Engineer: The site on this bacterial heme NO-binding domain-containing protein mixes oily side chains with polar and charged groups, so a binder has to cover the former without stranding the latter away from water.

The target is MYGMINKFISTTVINRYGQSAWDEIKTSLGDYESTFLEVQPYSDEVTFGIVGASVEHLNVDLAVFLRQMGEDWVKETSQGSYKEMYSLVSGGAFEFISNLNNMHQVISAQLEELVPPSFLCEKNDDGSITIHYHSSRDGLEPFVEGLLMGVCEHFNQPATVSTVKLRDENNPFSTFRIDFK

The starting two-helix minibinder is LIKAFLKFMDAFEKYMEAFSKFMKVYKESGGGNTPELQEALEELKEAMKELYKRFDKFAEEYAKALQQ

Modelled complex:
Amino acid sequence: MYGMINKFISTTVINRYGQSAWDEIKTSLGDYESTFLEVQPYSDEVTFGIVGASVEHLNVDLAVFLRQMGEDWVKETSQGSYKEMYSLVSGGAFEFISNLNNMHQVISAQLEELVPPSFLCEKNDDGSITIHYHSSRDGLEPFVEGLLMGVCEHFNQPATVSTVKLRDENNPFSTFRIDFK
Amino acid sequence: LIKAFLKFMDAFEKYMEAFSKFMKVYKESGGGNTPELQEALEELKEAMKELYKRFDKFAEEYAKALQQ
């Protein structure tokens, strides 16, 4: 399991920053690598070391890195082991996001103890999508933006995604906007 | 912050695995309520519980990091 996460992190760094950047990050893990060879490859400590070294070596803003991770996560999972999840609908990004939200609400209602996040989708007159993101679990907007970008790319609908409103004390929703090219 | 992110990503992967299994079993059963579908649904429910828990923890740690 952590082997897939480690592979995903390395793939993201290589794709976004190049093989040379990844080779330098691996070199900075040299002390961990000797321990790594003596330990099973799926330890939490190894994965933590990889992510920490990547963020530190790349000197990137955390929000930028989370956005990249979100986008690449969809690309990796939609072309590989988890592609069935993306077959939820036969439509495009709007239909997928809408039906995913509906499924979460239905299943969470059966649990009675969960308050699911909500990502209510609206298609605007100009064909753009507005997503009203409500969660008691705010703080992942950059990662969610990345996920939304990846979904649009998966359905061959090139787009830009932006956070157009952050939640505040009077309105518990953050709002994303998807603008198609 | 990193530990919370990785625990969230681990829960997210398990959720996607459970969801993919549920979709596969649902399609193979023709939408029937079989023991296999019920088992897949219970696994998905448990993965969703863990996902929301780890999301809350990561969101909390992310908010703290932004204050710094």
């Amino acid at each position: 399991m952590y082997g897939m996460i480690n592979k995903f992190i390395s793939t993201t760094v290589i794709n976004r920053y190049g093989q040379s950047a990844w080779d330098e990050i691996k070199t900075s893990l040299g002390d961990y690598e000797s321990t790594f060879l003596e330990v099973q490859p799926y330890s939490d400590e190894v994965t933590f070391g990889i992510v920490g070294a990547s963020v530190e070596h790349l000197n990137v803003d955390l929000a930028v890195f989370l956005r990249q991770m979100g986008e690449d996560w969809v690309k990796e999972t939609s072309q590989g082991s988890y592609k069935e999840m993306y077959s939820l609908v036969s439509g495009g990004a709007f239909e997928f996001i809408s039906n995913l939200n509906n499924m979460h609400q239905v299943i969470s209602a059966q649990l009675e103890e969960l308050v699911p996040p909500s990502f209510l989708c609206e298609k605007n007159d100009d064909g753009s999508i507005t997503i009203h993101y409500h969660s008691s679990r705010d703080g992942l907007e950059p990662f969610v933006e990345g996920l939304l970008m990846g979904v649009c790319e998966h359905f061959n609908q090139p787009a830009t995604v932006s956070t157009v409103k952050l939640r505040d004390e009077n309105n518990p929703f953050s709002t994303f906007r998807i603008d198609f090219k | 912050l990193i530990k919370a992110f990785l625990k969230f990503m681990d829960a997210f992967e398990k959720y996607m695995e459970a969801f993919s299994k549920f979709m596969k079993v649902y399609k193979e059963s023709g939408g029937g309520n079989t023991p296999e579908l019920q088992e897949a649904l219970e696994e998905l429910k448990e993965a969703m519980k863990e996902l929301y828990k780890r999301f809350d923890k990561f969101a909390e740690e992310y908010a703290k990091a932004l204050q710094q």

Analyst: All structures and outcomes here are computed, with no measured affinity behind them. Substitutions are in the binder, and the residues they touch are the target's. Each mutant is compared with the baseline, the best design so far.

Engineer: What about L6K with Y52G? L6 rests on T47, F48 and V51; Y52 hydrogen-bonds to H104 and touches L114, P116 and P117.

Analyst: The predicted effect is strongly negative, with no reliable pose. Burying a charge or losing the ring could each be responsible.

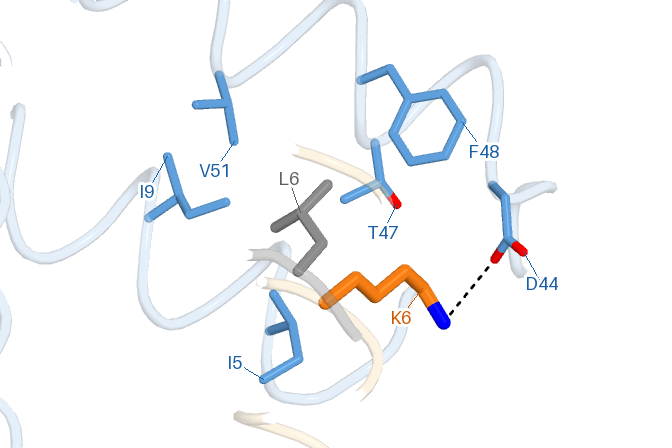
L6K near target T47, F48 and V51, with the old side chain gray, the new orange and target residues blue. Each close-up shows one of several predicted models, with close polar atoms joined by dashes; some don't hold up in repeat predictions, and the text doesn't count them.

Engineer: And F8R with K24E? Binder F8 leans on F143, while K24 grazes E84.

Analyst: This mutant underperforms badly in silico and cannot be placed confidently. Arginine may suit that nonpolar contact poorly, though neither substitution is isolated.

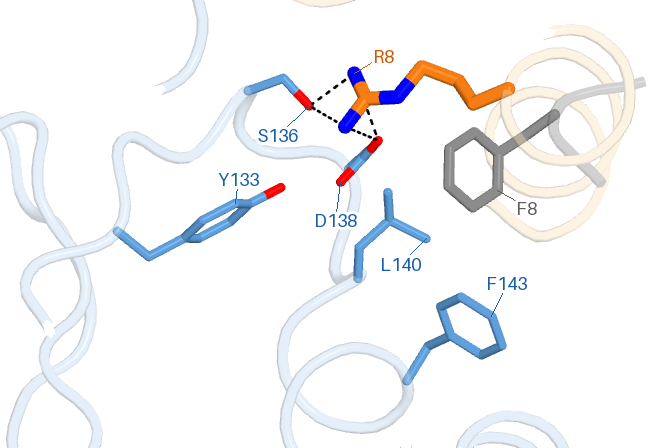
F8R near target L140 and F143.

Engineer: What does K24R do at that glancing E84 contact?

Analyst: Predicted binding is essentially unchanged, so the baseline stays. R24 finds no lasting partner, suggesting the position contributes little.

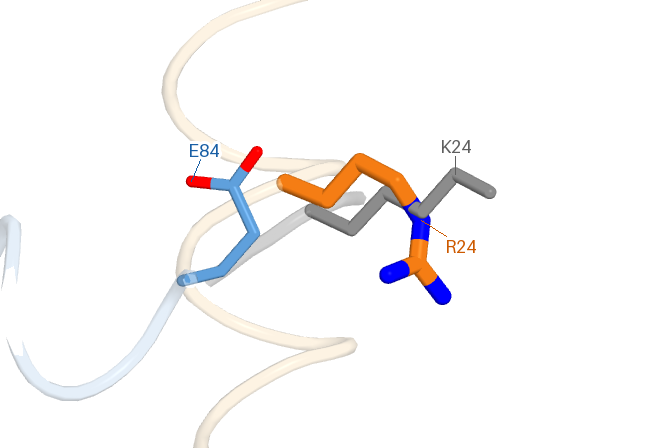
K24R beside target E84.

Engineer: F19I with L41M? F19 sits against M85, L88, L100 and M103, and L41 against I107.

Analyst: The pair is predicted to bind worse, and its pose is uncertain. Isoleucine may underfill the ring's space, but L41M could also matter.

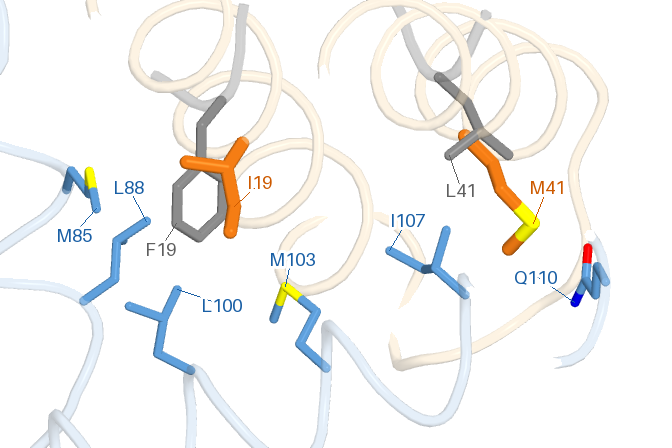
F19I and L41M among target M85, L88, L100, M103 and I107.

Engineer: How about L6F, on the F48 patch, with K14M, where lysine touches M1?

Analyst: The predicted effect is negative. Without a dependable pose, crowding by the new ring is only a guess.

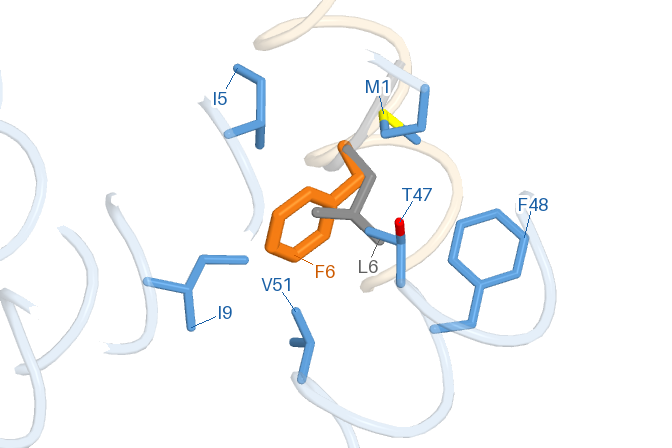
L6F near target T47, F48 and V51.

Engineer: K7A with F19L? Binder K7 brushes D44, and F19 occupies the patch around L100.

Analyst: This underperforms in silico, leaving no trustworthy pose. Both smaller replacements for F19 hint that its ring matters, but neither comes alone.

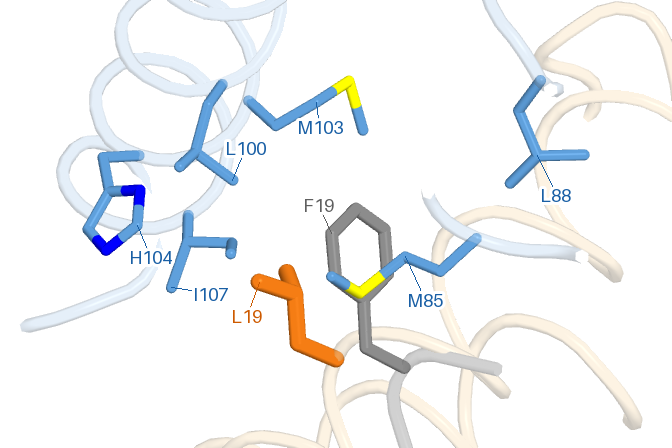
F19L among target M85, L88, L100 and M103.

Engineer: And F5L, early in the first helix, where phenylalanine meets L66 and M69?

Analyst: It is predicted to bind worse. The new contacts are unresolved, but leucine plausibly covers less nonpolar surface.

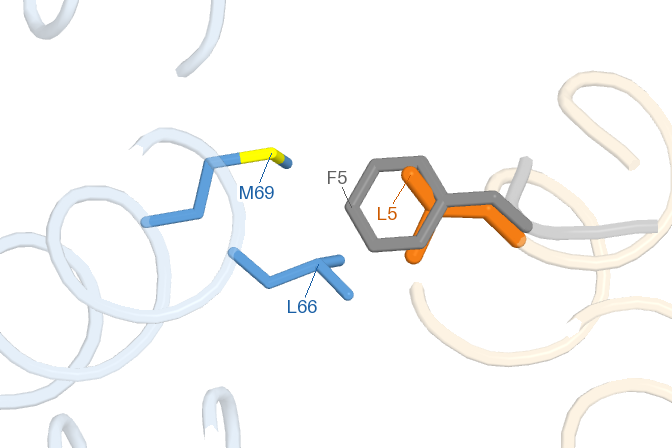
F5L beside target L66 and M69.

Engineer: A turn along, M9 touches W73 and F143. What does M9F do?

Analyst: The predicted effect is strongly positive, and this becomes the baseline. F9 keeps both partners and adds M4 and M69. The pose shifts, bringing binder I2 and F5 onto F65, although E13 loses its hydrogen bond to Y82. The rigid ring probably fills this hydrophobic space more fully.

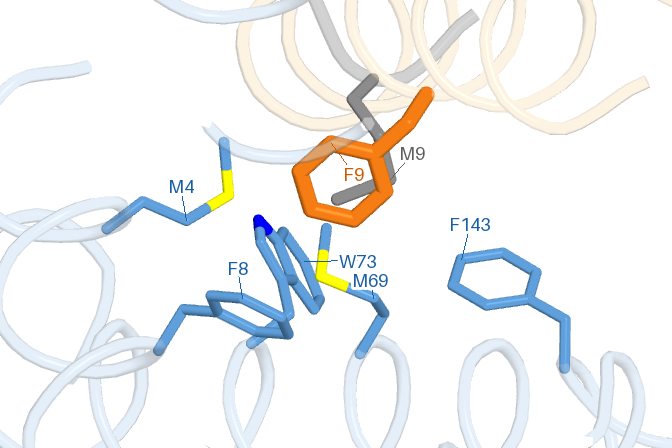
M9F among target M4, M69, W73 and F143.

Engineer: F5 now touches F65, L66, M69, L140 and F143. What about F5M?

Analyst: It underperforms the new baseline in silico. In a shifted pose, M5 reaches only V51 and M69. Like leucine, it seems to lack the ring's breadth.

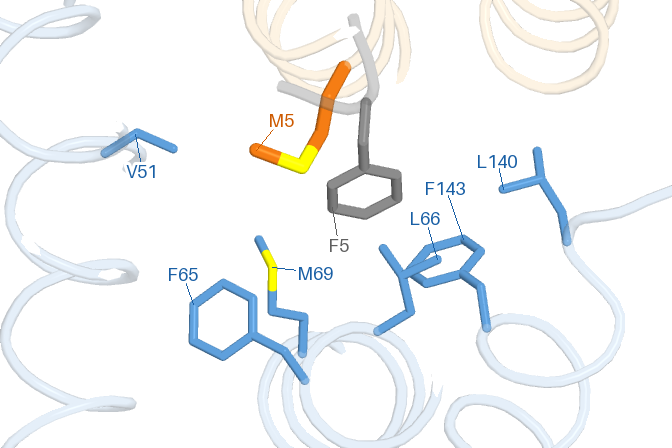
F5M near target V51, F65, L66, M69, L140 and F143.

Engineer: F9W with L41N? F9 lies among M4, M69, W73 and F143, and L41 now meets Q110.

Analyst: That mutant is predicted to bind far worse, with no credible placement. Tryptophan may be too large, though asparagine could share the blame.

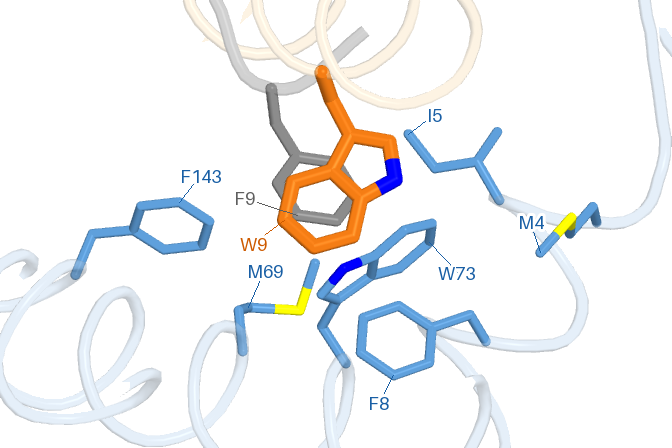
F9W among target M4, M69, W73 and F143.

Engineer: L6V with F22E? L6 contacts F48, V51 and F65, while F22 covers M103 and I107.

Analyst: Here the predicted effect is negative. V6 retains only V51, and E22 has no stable partner, so both may cost hydrophobic packing.

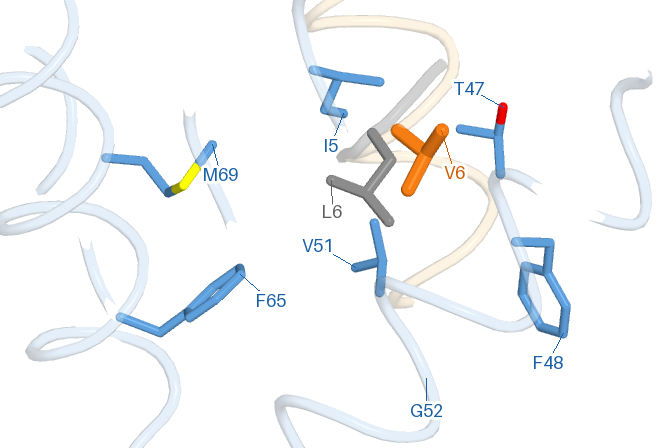
L6V near target F48, V51 and F65.

Engineer: On the second helix, K45 lies against L111. What about K45M?

Analyst: It underperforms heavily in silico. M45 meets Q110 instead, and the pose moves, taking I2 and F5 off F65. The local contacts do not explain so large a loss.

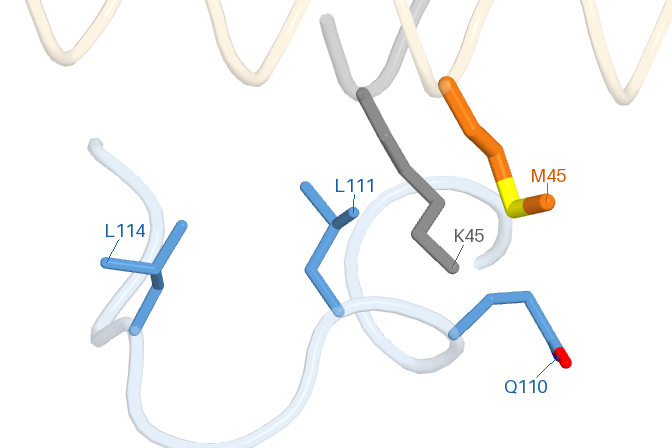
K45M near target Q110, L111 and L114.

Engineer: S20T with F55Y? S20 skims Y82 and M85, and F55 rests on R137 and L140.

Analyst: This mutant is predicted to bind better, and both substitutions join the baseline. Y55 keeps those partners and adds hydrogen bonds to S135 and the R137 backbone, while T20 hardly reaches M85. The tyrosine hydroxyl offers a plausible explanation, but its share cannot be separated from that of S20T.

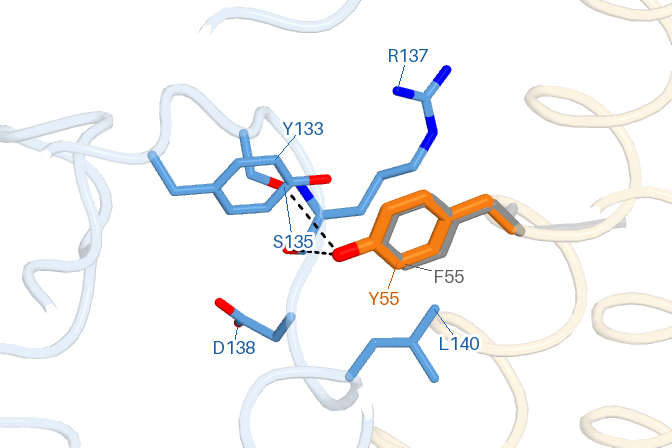
F55Y near target S135, R137 and L140.

Engineer: What about L6V alone, with L6 now touching M4, F48 and V51?

Analyst: The predicted effect is strongly negative. V6 contacts I5, T47, F48 and V51, but I2 loses V55 and F5 loses F65. The shorter, branched side chain may seat the helix differently.

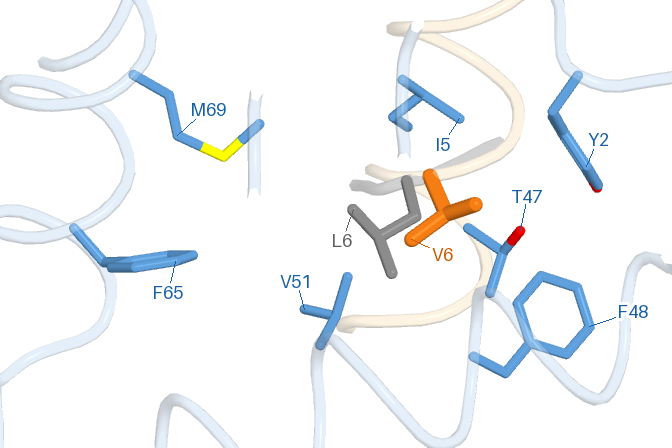
L6V among target I5, T47, F48 and V51.

Engineer: K24R with A63L? Neither old residue has a persistent target contact.

Analyst: The predicted effect is neutral, and neither is kept. R24 stays free and L63 reaches D138, apparently to little benefit.

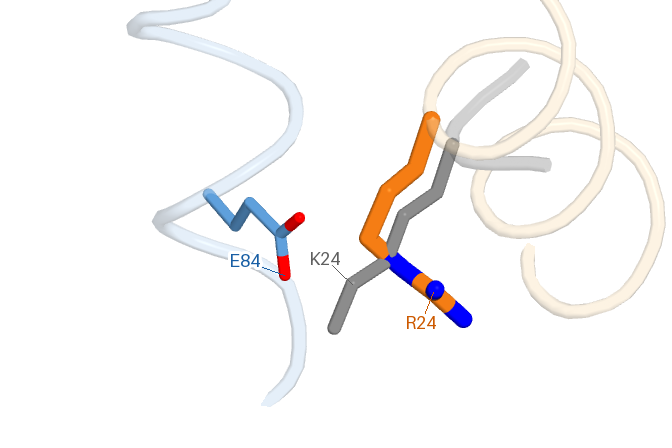
K24R with target E84.

Engineer: F12M with Y55W? F12 touches W73, F143 and L147; Y55 hydrogen-bonds to S135 and the R137 backbone.

Analyst: Together they are predicted to bind far worse. The pose shifts, M12 lacks the L147 contact, and W55 bonds to Y133 instead, lying against P117, F119, L140 and V144. Either change could be costly.

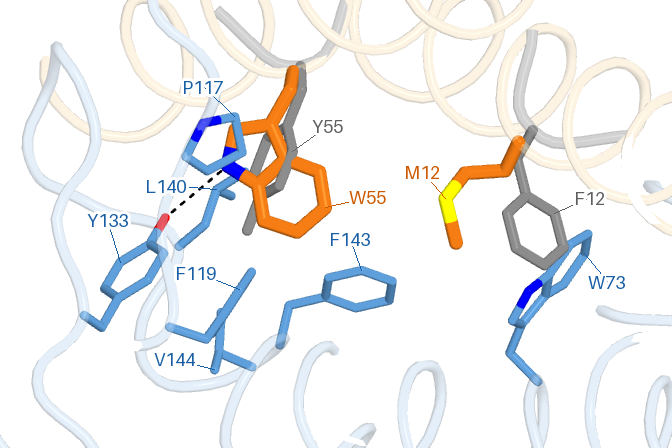
Y55W and F12M near target W73, Y133 and F143, with the old binder laid onto the new pose.

Engineer: And Y55W alone, from that same position by S135 and R137?

Analyst: It also underperforms severely in silico, so this substitution suffices for a large loss. W55 again trades tyrosine's hydrogen bonds for one to Y133, while F5 leaves F65 and L66. The bulkier ring probably displaces the binder.

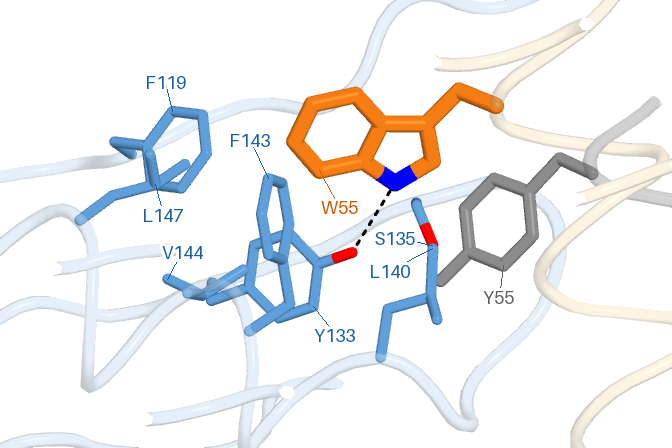
Y55W near target Y133, S135, L140, F143 and V144.

Engineer: What about I2K, where isoleucine sits on V55 and F65?

Analyst: The predicted effect is sharply negative. K2 lies on F48 in a shifted pose, and F5 loses F65 and L140. The oily patch likely disfavors a charge.

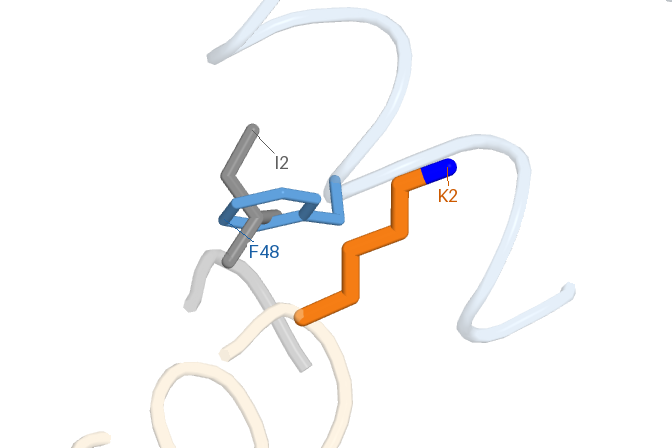
I2K beside target F48, with the old binder laid onto the new pose.

Engineer: Which design comes out best overall?

Analyst: The one carrying M9F, S20T and F55Y, which has a confidently modelled interface and is predicted to bind far better than the start: LIKAFLKFFDAFEKYMEAFTKFMKVYKESGGGNTPELQEALEELKEAMKELYKRYDKFAEEYAKALQQ

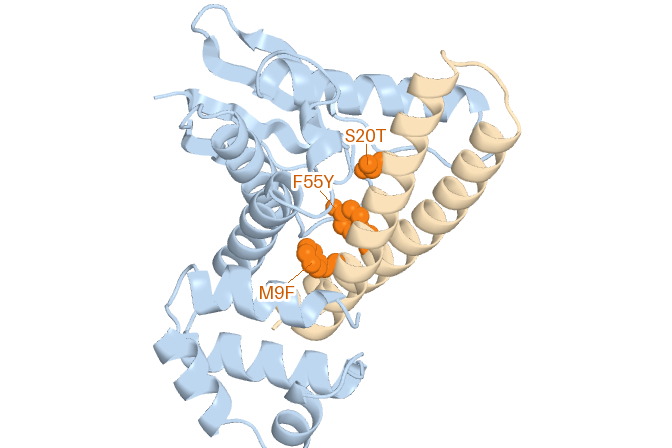
The final complex, with the target pale blue, the binder pale orange and the side chains of M9F, S20T and F55Y as orange spheres.

Engineer: So what does this target want from a binder?

Analyst: The predictions favor a closely fitted hydrophobic face on the first helix: isoleucine at 2 against V55 and F65, leucine at 6 against F48 and V51, and phenylalanines at 5 and 9 around M69 and F143. Phenylalanines at 12, 19 and 22 extend that face, though their support comes from paired substitutions. On the second helix, they favor lysine at 45 and tyrosine at 55, which both packs and hydrogen-bonds near S135 and R137. Y52 is probably worth keeping too, while position 24 accepts lysine or arginine.

They argue against charge on the hydrophobic face, smaller side chains at 5 or 6, and tryptophan at 55 or possibly 9. They also favor preserving the whole pose, since a new local contact can come with lost packing at the far end of the binder.